# Substitutions in a minibinder against the manganese transport regulator

The target was the manganese transport regulator from Bacillota, a metal-sensing transcription factor.

Target sequence, possibly a single domain: MSKGFYTFNNYLKSNIGIITASMEDYIEMIYRLSHDKGFTRVGDLSKELNVKPASTTKMIRKLNELSLVIYERYGYIRLTEDGNIYGEYLLYRHNTVEKFLNIIGATKNVLEETEKIEHVLSKDTFERIENFIEIIDNYPIIRERLGNTK

Starting minibinder, 66 residues: MRRLLDFFSEAFIRLLYRRYARENRPKYEAQGMSPEEIERILAEKFAGRIARFFIRLARAERRARR

The predicted pose of the binder on its target:
């Protein structure tokens, strides 16, 4: 584990491409919708993202160029192996930020704020959030108090 | 100065590794490998898989920029 992990980190230093927040939203939603059957459709994806099907198709072609999705006949969409790895991370990141907001007592606009915050966190800041959650989960009375600011 | 361009958190990587190891350990055990050898090969193969993911992503992004 540790040797492989450090080799992986060295590759990250030199090779990260640019994926936009919009692209991440699509990959994450494809991951959510395709989890059970291994695919989703342009129509379902467009509906969940609240965008026009033409916009979805245009984005899917871009994600296909990045080798993250496969766009098949009749509007079927699947993640590649790489797309699944990235989609799983994006969902994990989303759930972690959402849990953090819930722990600190955020009750309004949690989903909206989660989606805005998740894209701008540095790796270091995200890891500090993960650590906070791990620590606070061992102190349920304090966790409960945080959720009730009074 | 080390630039930490890590995209995935360490905790997430550990989750991925644990799943990878669970799925792949039985085949190495069936080959009669020692526990130490198994841990080494699992770590090396996992690291290679993840590293190739990021190399492919960087290459694909460069093509899309053209």
């Amino acid at each position: 584990m540790s040797k492989g992990f450090y080799t992986f980190n060295n590759y990250l230093k030199s090779n990260i491409g640019i994926i936009t927040a919009s692209m991440e939203d699509y990959i994450e939603m494809i991951y959510r919708l395709s989890h059970d059957k291994g695919f989703t459709r342009v129509g379902d994806l467009s509906k969940e993202l609240n965008v026009k099907p033409a916009s979805t198709t245009k984005m899917i072609r871009k994600l296909n160029e990045l080798s993250l999705v496969i766009y098949e006949r009749y509007g079927y969409i699947r993640l590649t192996e790489d797309g699944n790895i990235y989609g799983e991370y994006l969902l994990y990141r989303h759930n972690t930020v959402e849990k953090f907001l819930n722990i600190i007592g955020a009750t309004k606009n949690v989903l909206e704020e989660t989606e805005k915050i998740e894209h701008v966190l540095s790796k270091d800041t995200f890891e500090r959030i993960e650590n906070f959650i791990e620590i606070i989960d061992n102190y349920p009375i304090i966790r409960e108090r945080l959720g009730n600011t009074k | 100065m080390r630039r930490l361009l890590d995209f995935f958190s360490e905790a997430f990587i550990r989750l991925l590794y644990r799943r990878y190891a669970r799925e792949n350990r039985p085949k190495y055990e069936a080959q009669g490998m020692s526990p130490e050898e198994i841990e080494r090969i699992l770590a090396e193969k996992f690291a290679g898989r993840i590293a190739r993911f990021f190399i492919r992503l960087a290459r694909a992004e460069r093509r899309a920029r053209r």

The site was a largely helical surface, including the target's stretches from Glu81 to Tyr92 and from Lys123 to Glu134. Every structure and outcome here reflects a computed view of the interface, and none was measured in a laboratory. Each variant was made from the current lead, the best design up to that point, and compared with it. All substitutions were in the binder.

## 1. Phe7→Ala

When Phe7→Ala was introduced, the complex was predicted to be tighter. The starting design could not be placed reliably on the target, whereas this variant settled with Ala7, in its first helix, grazing the target's Tyr89. Alanine offered little contact, so the gain probably came from removing an obstructive ring. The variant became the current lead.

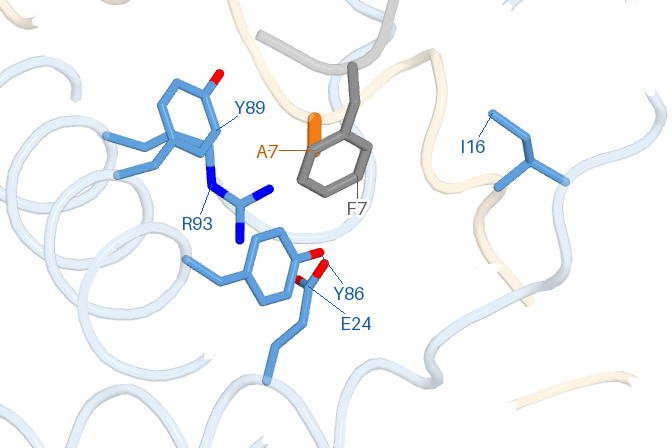
Phe7→Ala, with the old side chain in gray, the new one in orange, and target residues including Tyr86 and Tyr89 in blue. The close-ups each come from a single predicted structure, whose polar contacts are dashed; the description keeps to bonds found in a majority of the models.

## 2. Glu44→Leu

With Glu44→Leu, the binder was expected to bind far less avidly. Glu44, in the third helix, had made no lasting contact with the target, yet the variant had no dependable placement. The contacts did not explain the loss, and glutamate was retained.

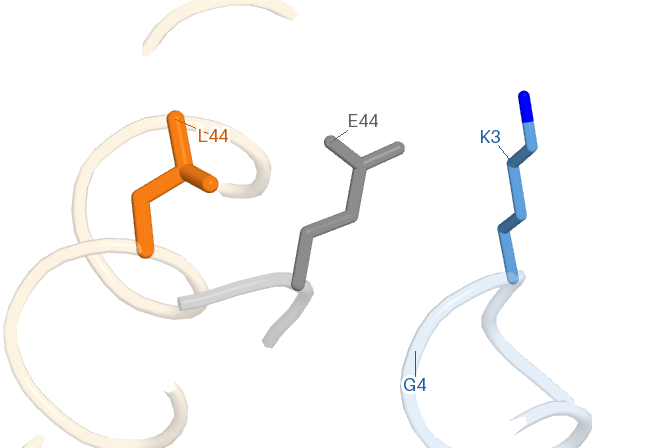
Glu44→Leu, overlaid on the earlier design's pose, with target Lys3 and Gly4.

## 3. Arg2→Ser

When the binder took on Arg2→Ser, its predicted engagement was essentially preserved. Arg2, in the first helix, had hydrogen-bonded to the backbone of the target's Leu121, while serine only brushed the target's Asn15 and Gly17. That hydrogen bond seemed dispensable, but the substitution offered no advantage and was not kept.

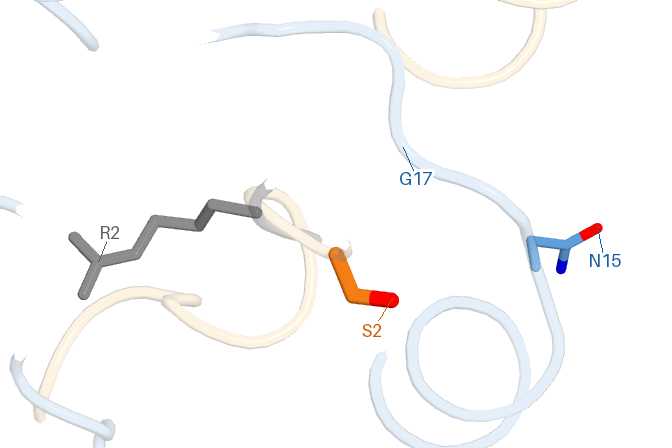
Arg2→Ser, with the old binder overlaid on the new pose and target Asn15 and Gly17 drawn.

## 4. Ala7→Trp

Carrying Ala7→Trp, the modelled complex appeared less stable than the current lead's. Alanine had sat lightly against the target's Tyr89, and with tryptophan the binder's position became uncertain, as it had been with phenylalanine. This suggested that a bulky aromatic ring was hard to accommodate here. Ala7 stayed.

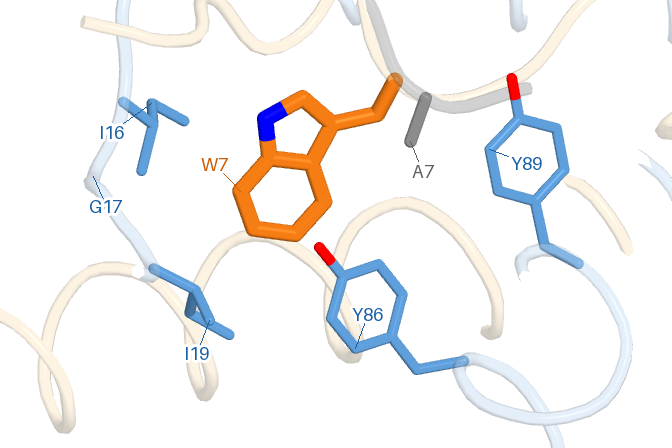
Ala7→Trp with target Ile16, Ile19, Tyr86 and Tyr89.

## 5. Leu15→Phe and Leu16→Phe

The variant with Leu15→Phe and Leu16→Phe looked like a worse binder in the prediction. In the second helix, Leu15 had rested on the target's Tyr92, and Leu16 had skimmed the target's Ile85 and Glu88. With both replaced, no clear binding mode emerged. The adjacent rings may have crowded the target's helix, but neither could be blamed individually. The pair was dropped.

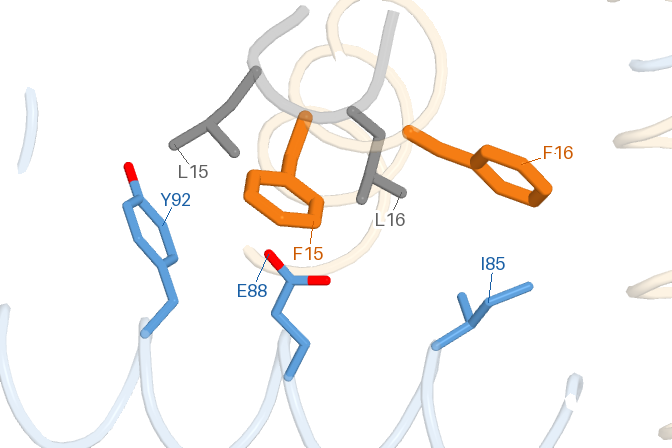
Leu15→Phe and Leu16→Phe, overlaid on the earlier pose, with target Ile85, Glu88 and Tyr92.

## 6. Leu16→Ser

When Leu16→Ser was introduced, the computed complex was tighter. Leucine's marginal contact with the target's Ile85 and Glu88 gave way to a hydrogen bond to Glu88. A small hydroxyl group plausibly suited that carboxylate better than a hydrocarbon did.

The binder also shifted. Its Asp6 gained a backbone hydrogen bond to target Lys123, and its Arg49 settled against target Ile85. It lost the packing of Phe8 on target Tyr86 and of Glu61 on target Leu66, along with Glu10's backbone hydrogen bond to target Glu127. The benefit may therefore have been partly indirect. Ser16 was carried forward.

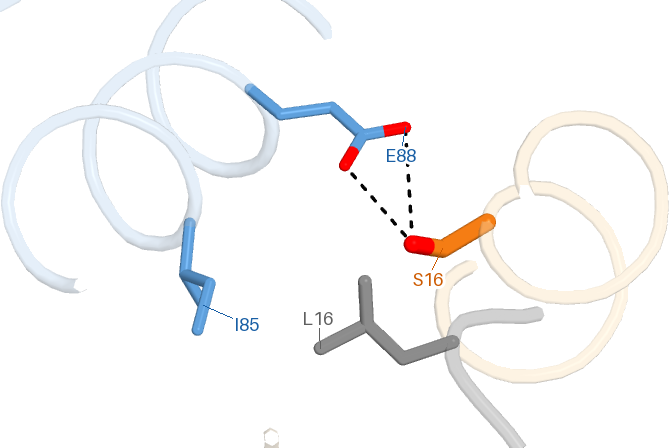
Leu16→Ser with target Ile85 and Glu88.

## 7. Ser9→Pro and Leu15→Tyr

With Ser9→Pro and Leu15→Tyr, the binder was predicted to bind more avidly. Ser9, in the loop between the first two helices, had lain against target Glu127 and hydrogen-bonded to target Glu130. Proline gave up that bond and nestled against the target's Tyr89, Phe126 and Glu127. Tyr15 kept leucine's contact with target Tyr92 and also reached target Glu88. The pose moved, and the binder's Arg19 came to rest on Glu88 too.

Proline may have stiffened the loop while offering a nonpolar ring to aromatic neighbors, and tyrosine may have covered more surface. Their contributions could not be separated, and both entered the current lead.

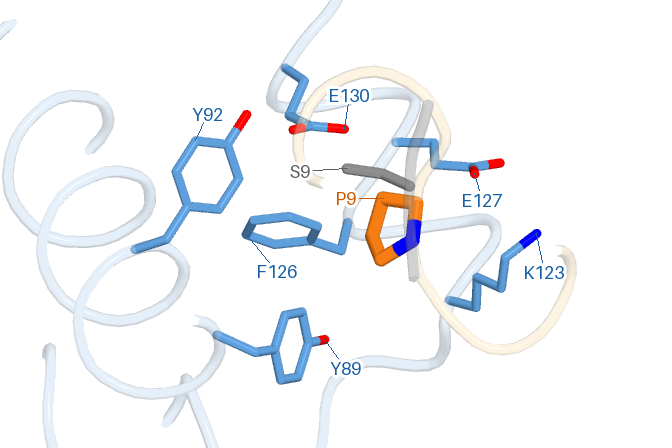
Ser9→Pro with target Tyr89, Phe126, Glu127 and Glu130.

## 8. Tyr15→Trp

Once the binder took on Tyr15→Trp, its modelled engagement was severely impaired. Tyrosine had fitted against the target's Glu88 and Tyr92, but the tryptophan variant found no convincing placement. The wider indole was perhaps too large for that space. Tyr15 was retained.

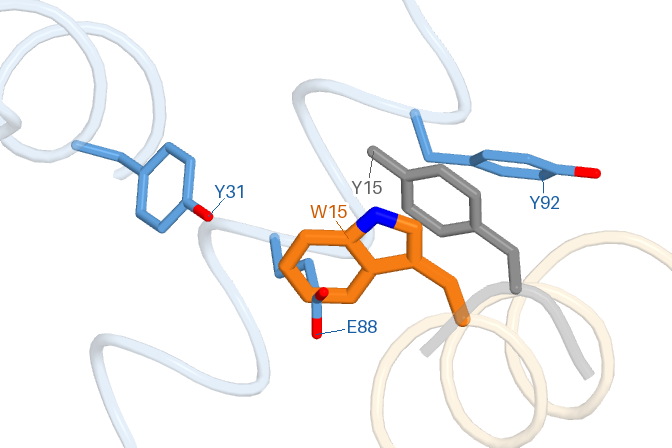
Tyr15→Trp, overlaid on the earlier pose, with target Tyr31, Glu88 and Tyr92.

## 9. Arg56→Tyr

Carrying Arg56→Tyr, the predicted complex appeared far less stable. Arg56, in the third helix, had formed a salt bridge with the target's Asp82, and with tyrosine the binder no longer docked reliably. A neutral ring could not replace that charge pairing, which probably mattered on this acidic patch. Arginine stayed.

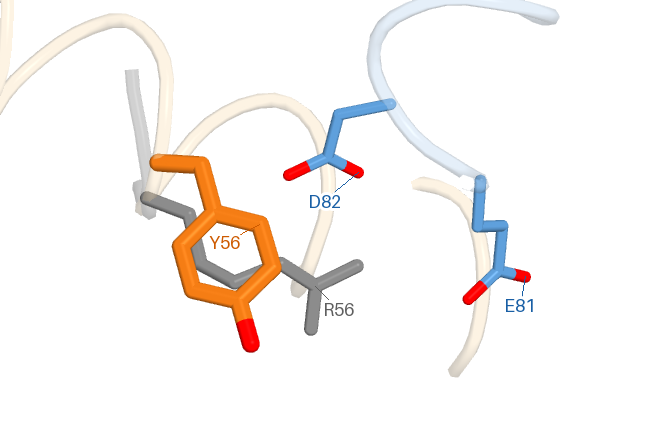
Arg56→Tyr, overlaid on the earlier pose, with target Glu81 and Asp82.

## 10. Ala11→Arg

The Ala11→Arg variant was predicted to be a better binder than the current lead. Alanine, in the second helix, had scarcely reached the target's Tyr92 and Glu130. Arginine lay along Glu130, hydrogen-bonded to target Asn131 and formed a salt bridge with target Glu134. Its length and positive charge apparently suited this acidic, polar stretch, outweighing the loss of binder Arg19's packing against target Glu88. Arg11 was kept.

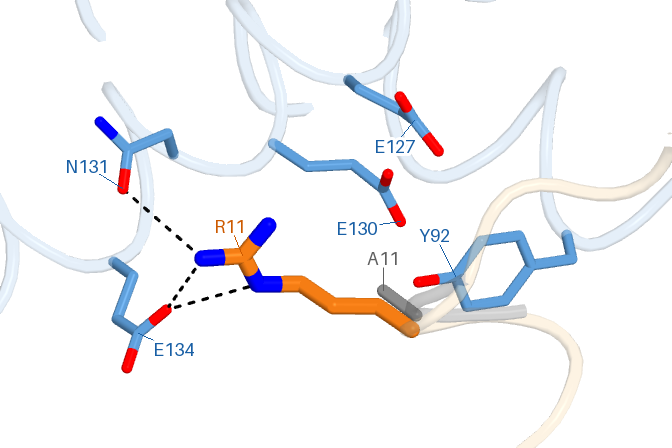
Ala11→Arg with target Tyr92, Glu130, Asn131 and Glu134.

## 11. Ala7→Val

When Ala7→Val was introduced, predicted binding was essentially no different. Ala7 by now only grazed the target's Lys123. Valine packed against target Ile16, and the binder's Leu5 gained a backbone hydrogen bond to Lys123. The position seemed to tolerate modest extra bulk, but the added contacts brought no clear benefit, and alanine remained.

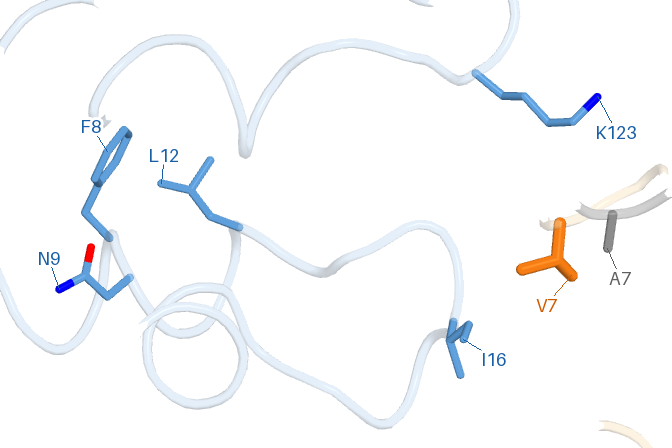
Ala7→Val with target Leu12, Ile16 and Lys123.

## 12. Pro9→Glu

With Pro9→Glu, the binder was expected to bind much less avidly. Proline had been tucked against the target's Tyr89, Phe126 and Glu127, whereas the variant had no well-defined position. Glutamate probably loosened the loop and brought an unfavorable negative charge near the target's Glu127 and Glu130. Pro9 was retained.

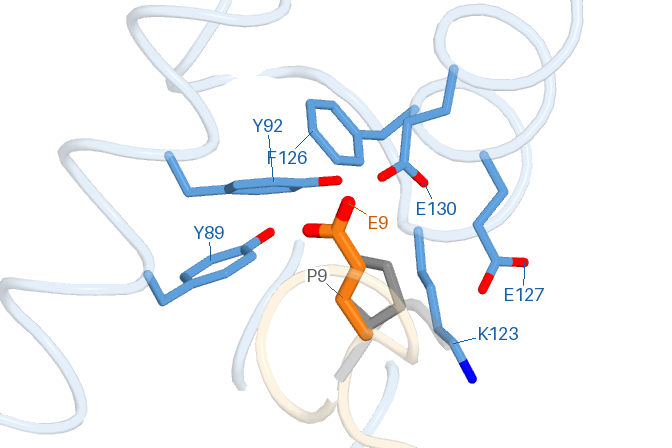
Pro9→Glu, overlaid on the earlier pose, with target Tyr89, Phe126, Glu127 and Glu130.

## 13. Phe12→Leu and Leu57→Ile

When the binder took on Phe12→Leu and Leu57→Ile, its computed engagement was greatly impaired. Phe12, in the second helix, had pressed against the target's Glu88, Tyr89 and Tyr92, and Leu57, in the third, against target Ile19. The variant could not be placed with confidence. Losing a ring among the tyrosines was a plausible cause, but isoleucine's branching near the backbone could also have contributed. Neither substitution was kept.

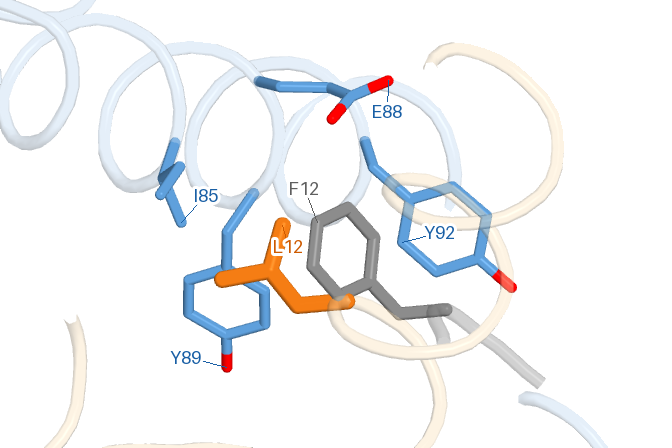
Phe12→Leu, overlaid on the earlier pose, with target Glu88, Tyr89 and Tyr92.

## 14. Phe12→Tyr

Carrying Phe12→Tyr, the modelled complex appeared about as stable as the current lead's. The ring still lay against the target's Glu88, Tyr89 and Tyr92, and tyrosine added hydrogen bonds to Glu88 and to the target's backbone at Ile85 and Tyr89. These may only have repaid the cost of removing the hydroxyl from water. Phe12 stayed.

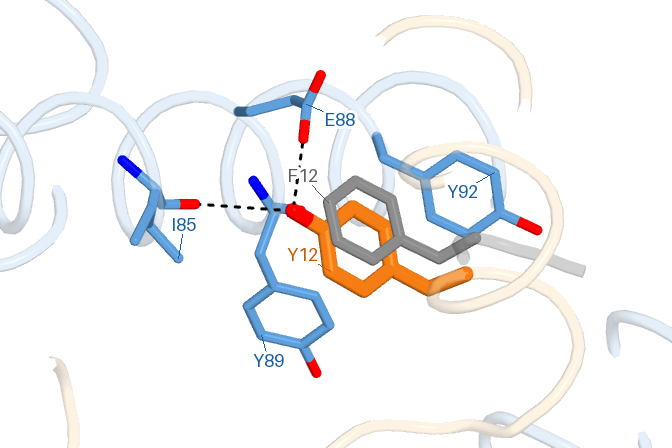
Phe12→Tyr with target Ile85, Glu88, Tyr89 and Tyr92.

## 15. Phe8→Val

The Phe8→Val variant looked like a far worse binder in the prediction. From the loop, the binder's Phe8 had covered the target's Ile85 and Tyr89. Valine lost that packing and made only glancing contact with the target's Lys123 and Glu127. It was probably too short to fill the hydrophobic patch, and it was discarded.

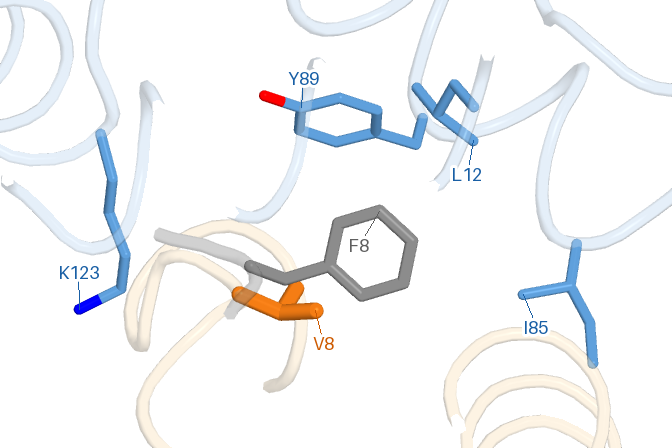
Phe8→Val with target Ile85, Tyr89 and Lys123.

## 16. Tyr15→Gln and Phe53→Tyr

When Tyr15→Gln and Phe53→Tyr were introduced, the complex was predicted to be far weaker. The pose shifted, and Gln15 kept contact with target Tyr92 but lost target Glu88. In the third helix, Tyr53 met the same target residues as phenylalanine had: Asp82, Ile85 and Tyr86. Either the missing ring at position 15 or a poorly accommodated hydroxyl at position 53 could have been responsible. The current lead was unchanged.

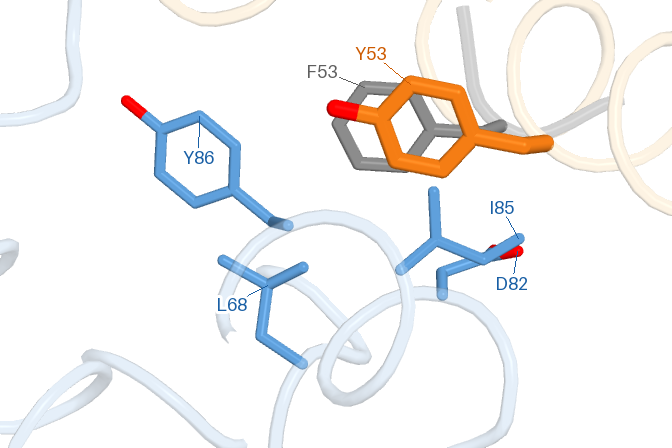
Phe53→Tyr with target Leu68, Asp82, Ile85 and Tyr86.

## 17. Arg11→Ile

With Arg11→Ile, the binder was expected to bind far less avidly. Arginine had engaged the target's Glu130, Asn131 and Glu134, and its replacement left no trustworthy pose. Short, nonpolar isoleucine could supply neither the hydrogen bond nor the salt bridge, supporting the inference that this position benefited from reach and charge. Arg11 remained.

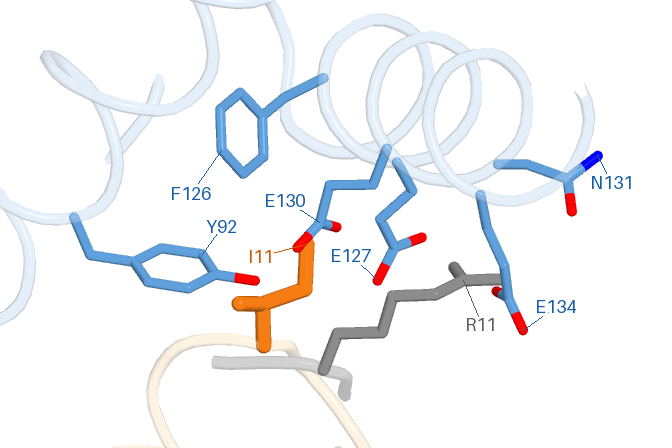
Arg11→Ile, overlaid on the earlier pose, with target Glu130, Asn131 and Glu134.

## 18. Arg2→Thr and Leu57→Met

Once the binder took on Arg2→Thr and Leu57→Met, its predicted engagement was enhanced. Position 2 had no persistent target contact in either the current lead or the variant. At position 57, leucine's contact with target Ile19 was exchanged for methionine's with target Leu68. Flexible methionine may have fitted this nonpolar surface better, although an indirect effect of threonine could not be excluded. Both were carried forward.

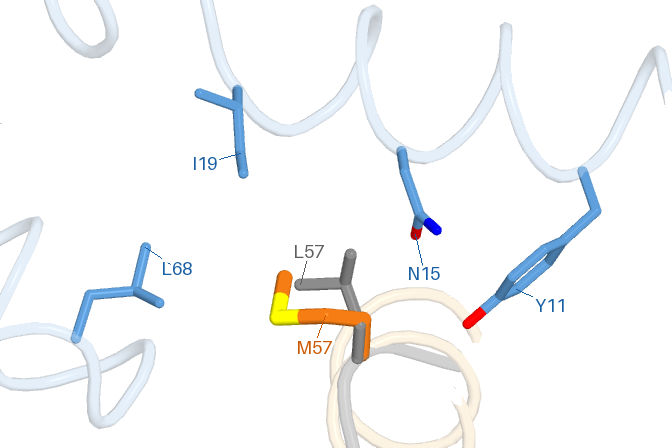
Leu57→Met with target Tyr11, Asn15, Ile19 and Leu68.

## 19. Phe8→Leu

Carrying Phe8→Leu, the computed complex appeared less stable. The binder's Phe8 had spanned the target's Ile85, Tyr86 and Tyr89, while leucine held only Tyr89. As the binder repositioned, its Leu4 met target Ile19 and Tyr86, and its Ala7 gained a backbone hydrogen bond to Tyr89, but its Arg49 lost a salt bridge with target Glu81. As with valine, an aliphatic side chain seemed unable to replace the broad ring. Phenylalanine was retained.

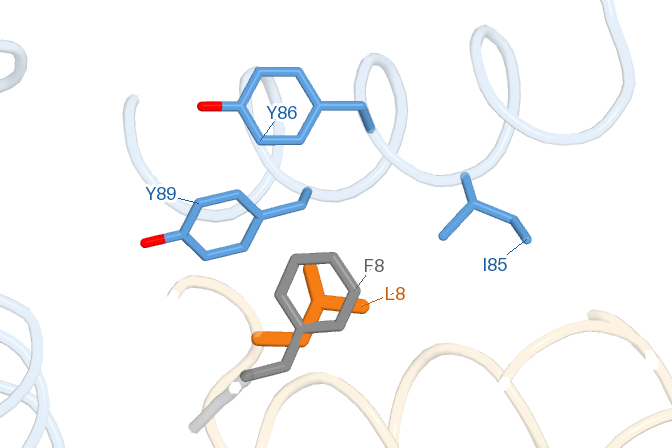
Phe8→Leu with target Ile85, Tyr86 and Tyr89.

## The final design

The best design overall was variant 18, carrying Arg2→Thr, Phe7→Ala, Ser9→Pro, Ala11→Arg, Leu15→Tyr, Leu16→Ser and Leu57→Met. It was predicted to bind far better than the starting design, with a confidently modelled interface.

Final sequence: MTRLLDAFPERFIRYSYRRYARENRPKYEAQGMSPEEIERILAEKFAGRIARFFIRMARAERRARR

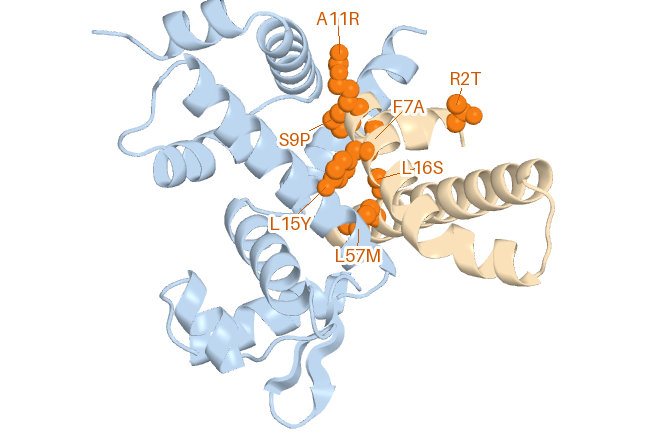
The final complex, with the target in pale blue, the binder in pale orange and side chains that differ from the start as orange spheres.

## What this target wants from a binder

The predictions favored an aromatic center, with binder Phe8, Phe12, Tyr15 and Phe53 covering the target's Ile85, Tyr86, Tyr89 and Tyr92. The evidence was clearest at position 8, where phenylalanine outperformed valine and leucine, while position 12 accepted phenylalanine or tyrosine. Pro9 extended the nonpolar contact to target Phe126, and Met57 to target Leu68, although each, like Tyr15, arrived in a paired substitution.

Around that center, the predictions favored positive charges and hydrogen-bond donors facing the target's acidic residues: Arg11 toward Glu134, Arg56 toward Glu81 and Asp82, and a small Ser16 toward Glu88. The final model also paired binder Arg19 with target Glu88, and binder Arg49 and Arg52 with target Glu81, though these positions were never varied.

The predictions argued against bulky aromatics at binder position 7, glutamate at 9, tryptophan at 15, and trading the arginines at 11 and 56 for uncharged, hydrophobic side chains. They also favored keeping the binder's Glu44 over leucine, so a position without steady target contact was not necessarily free to change.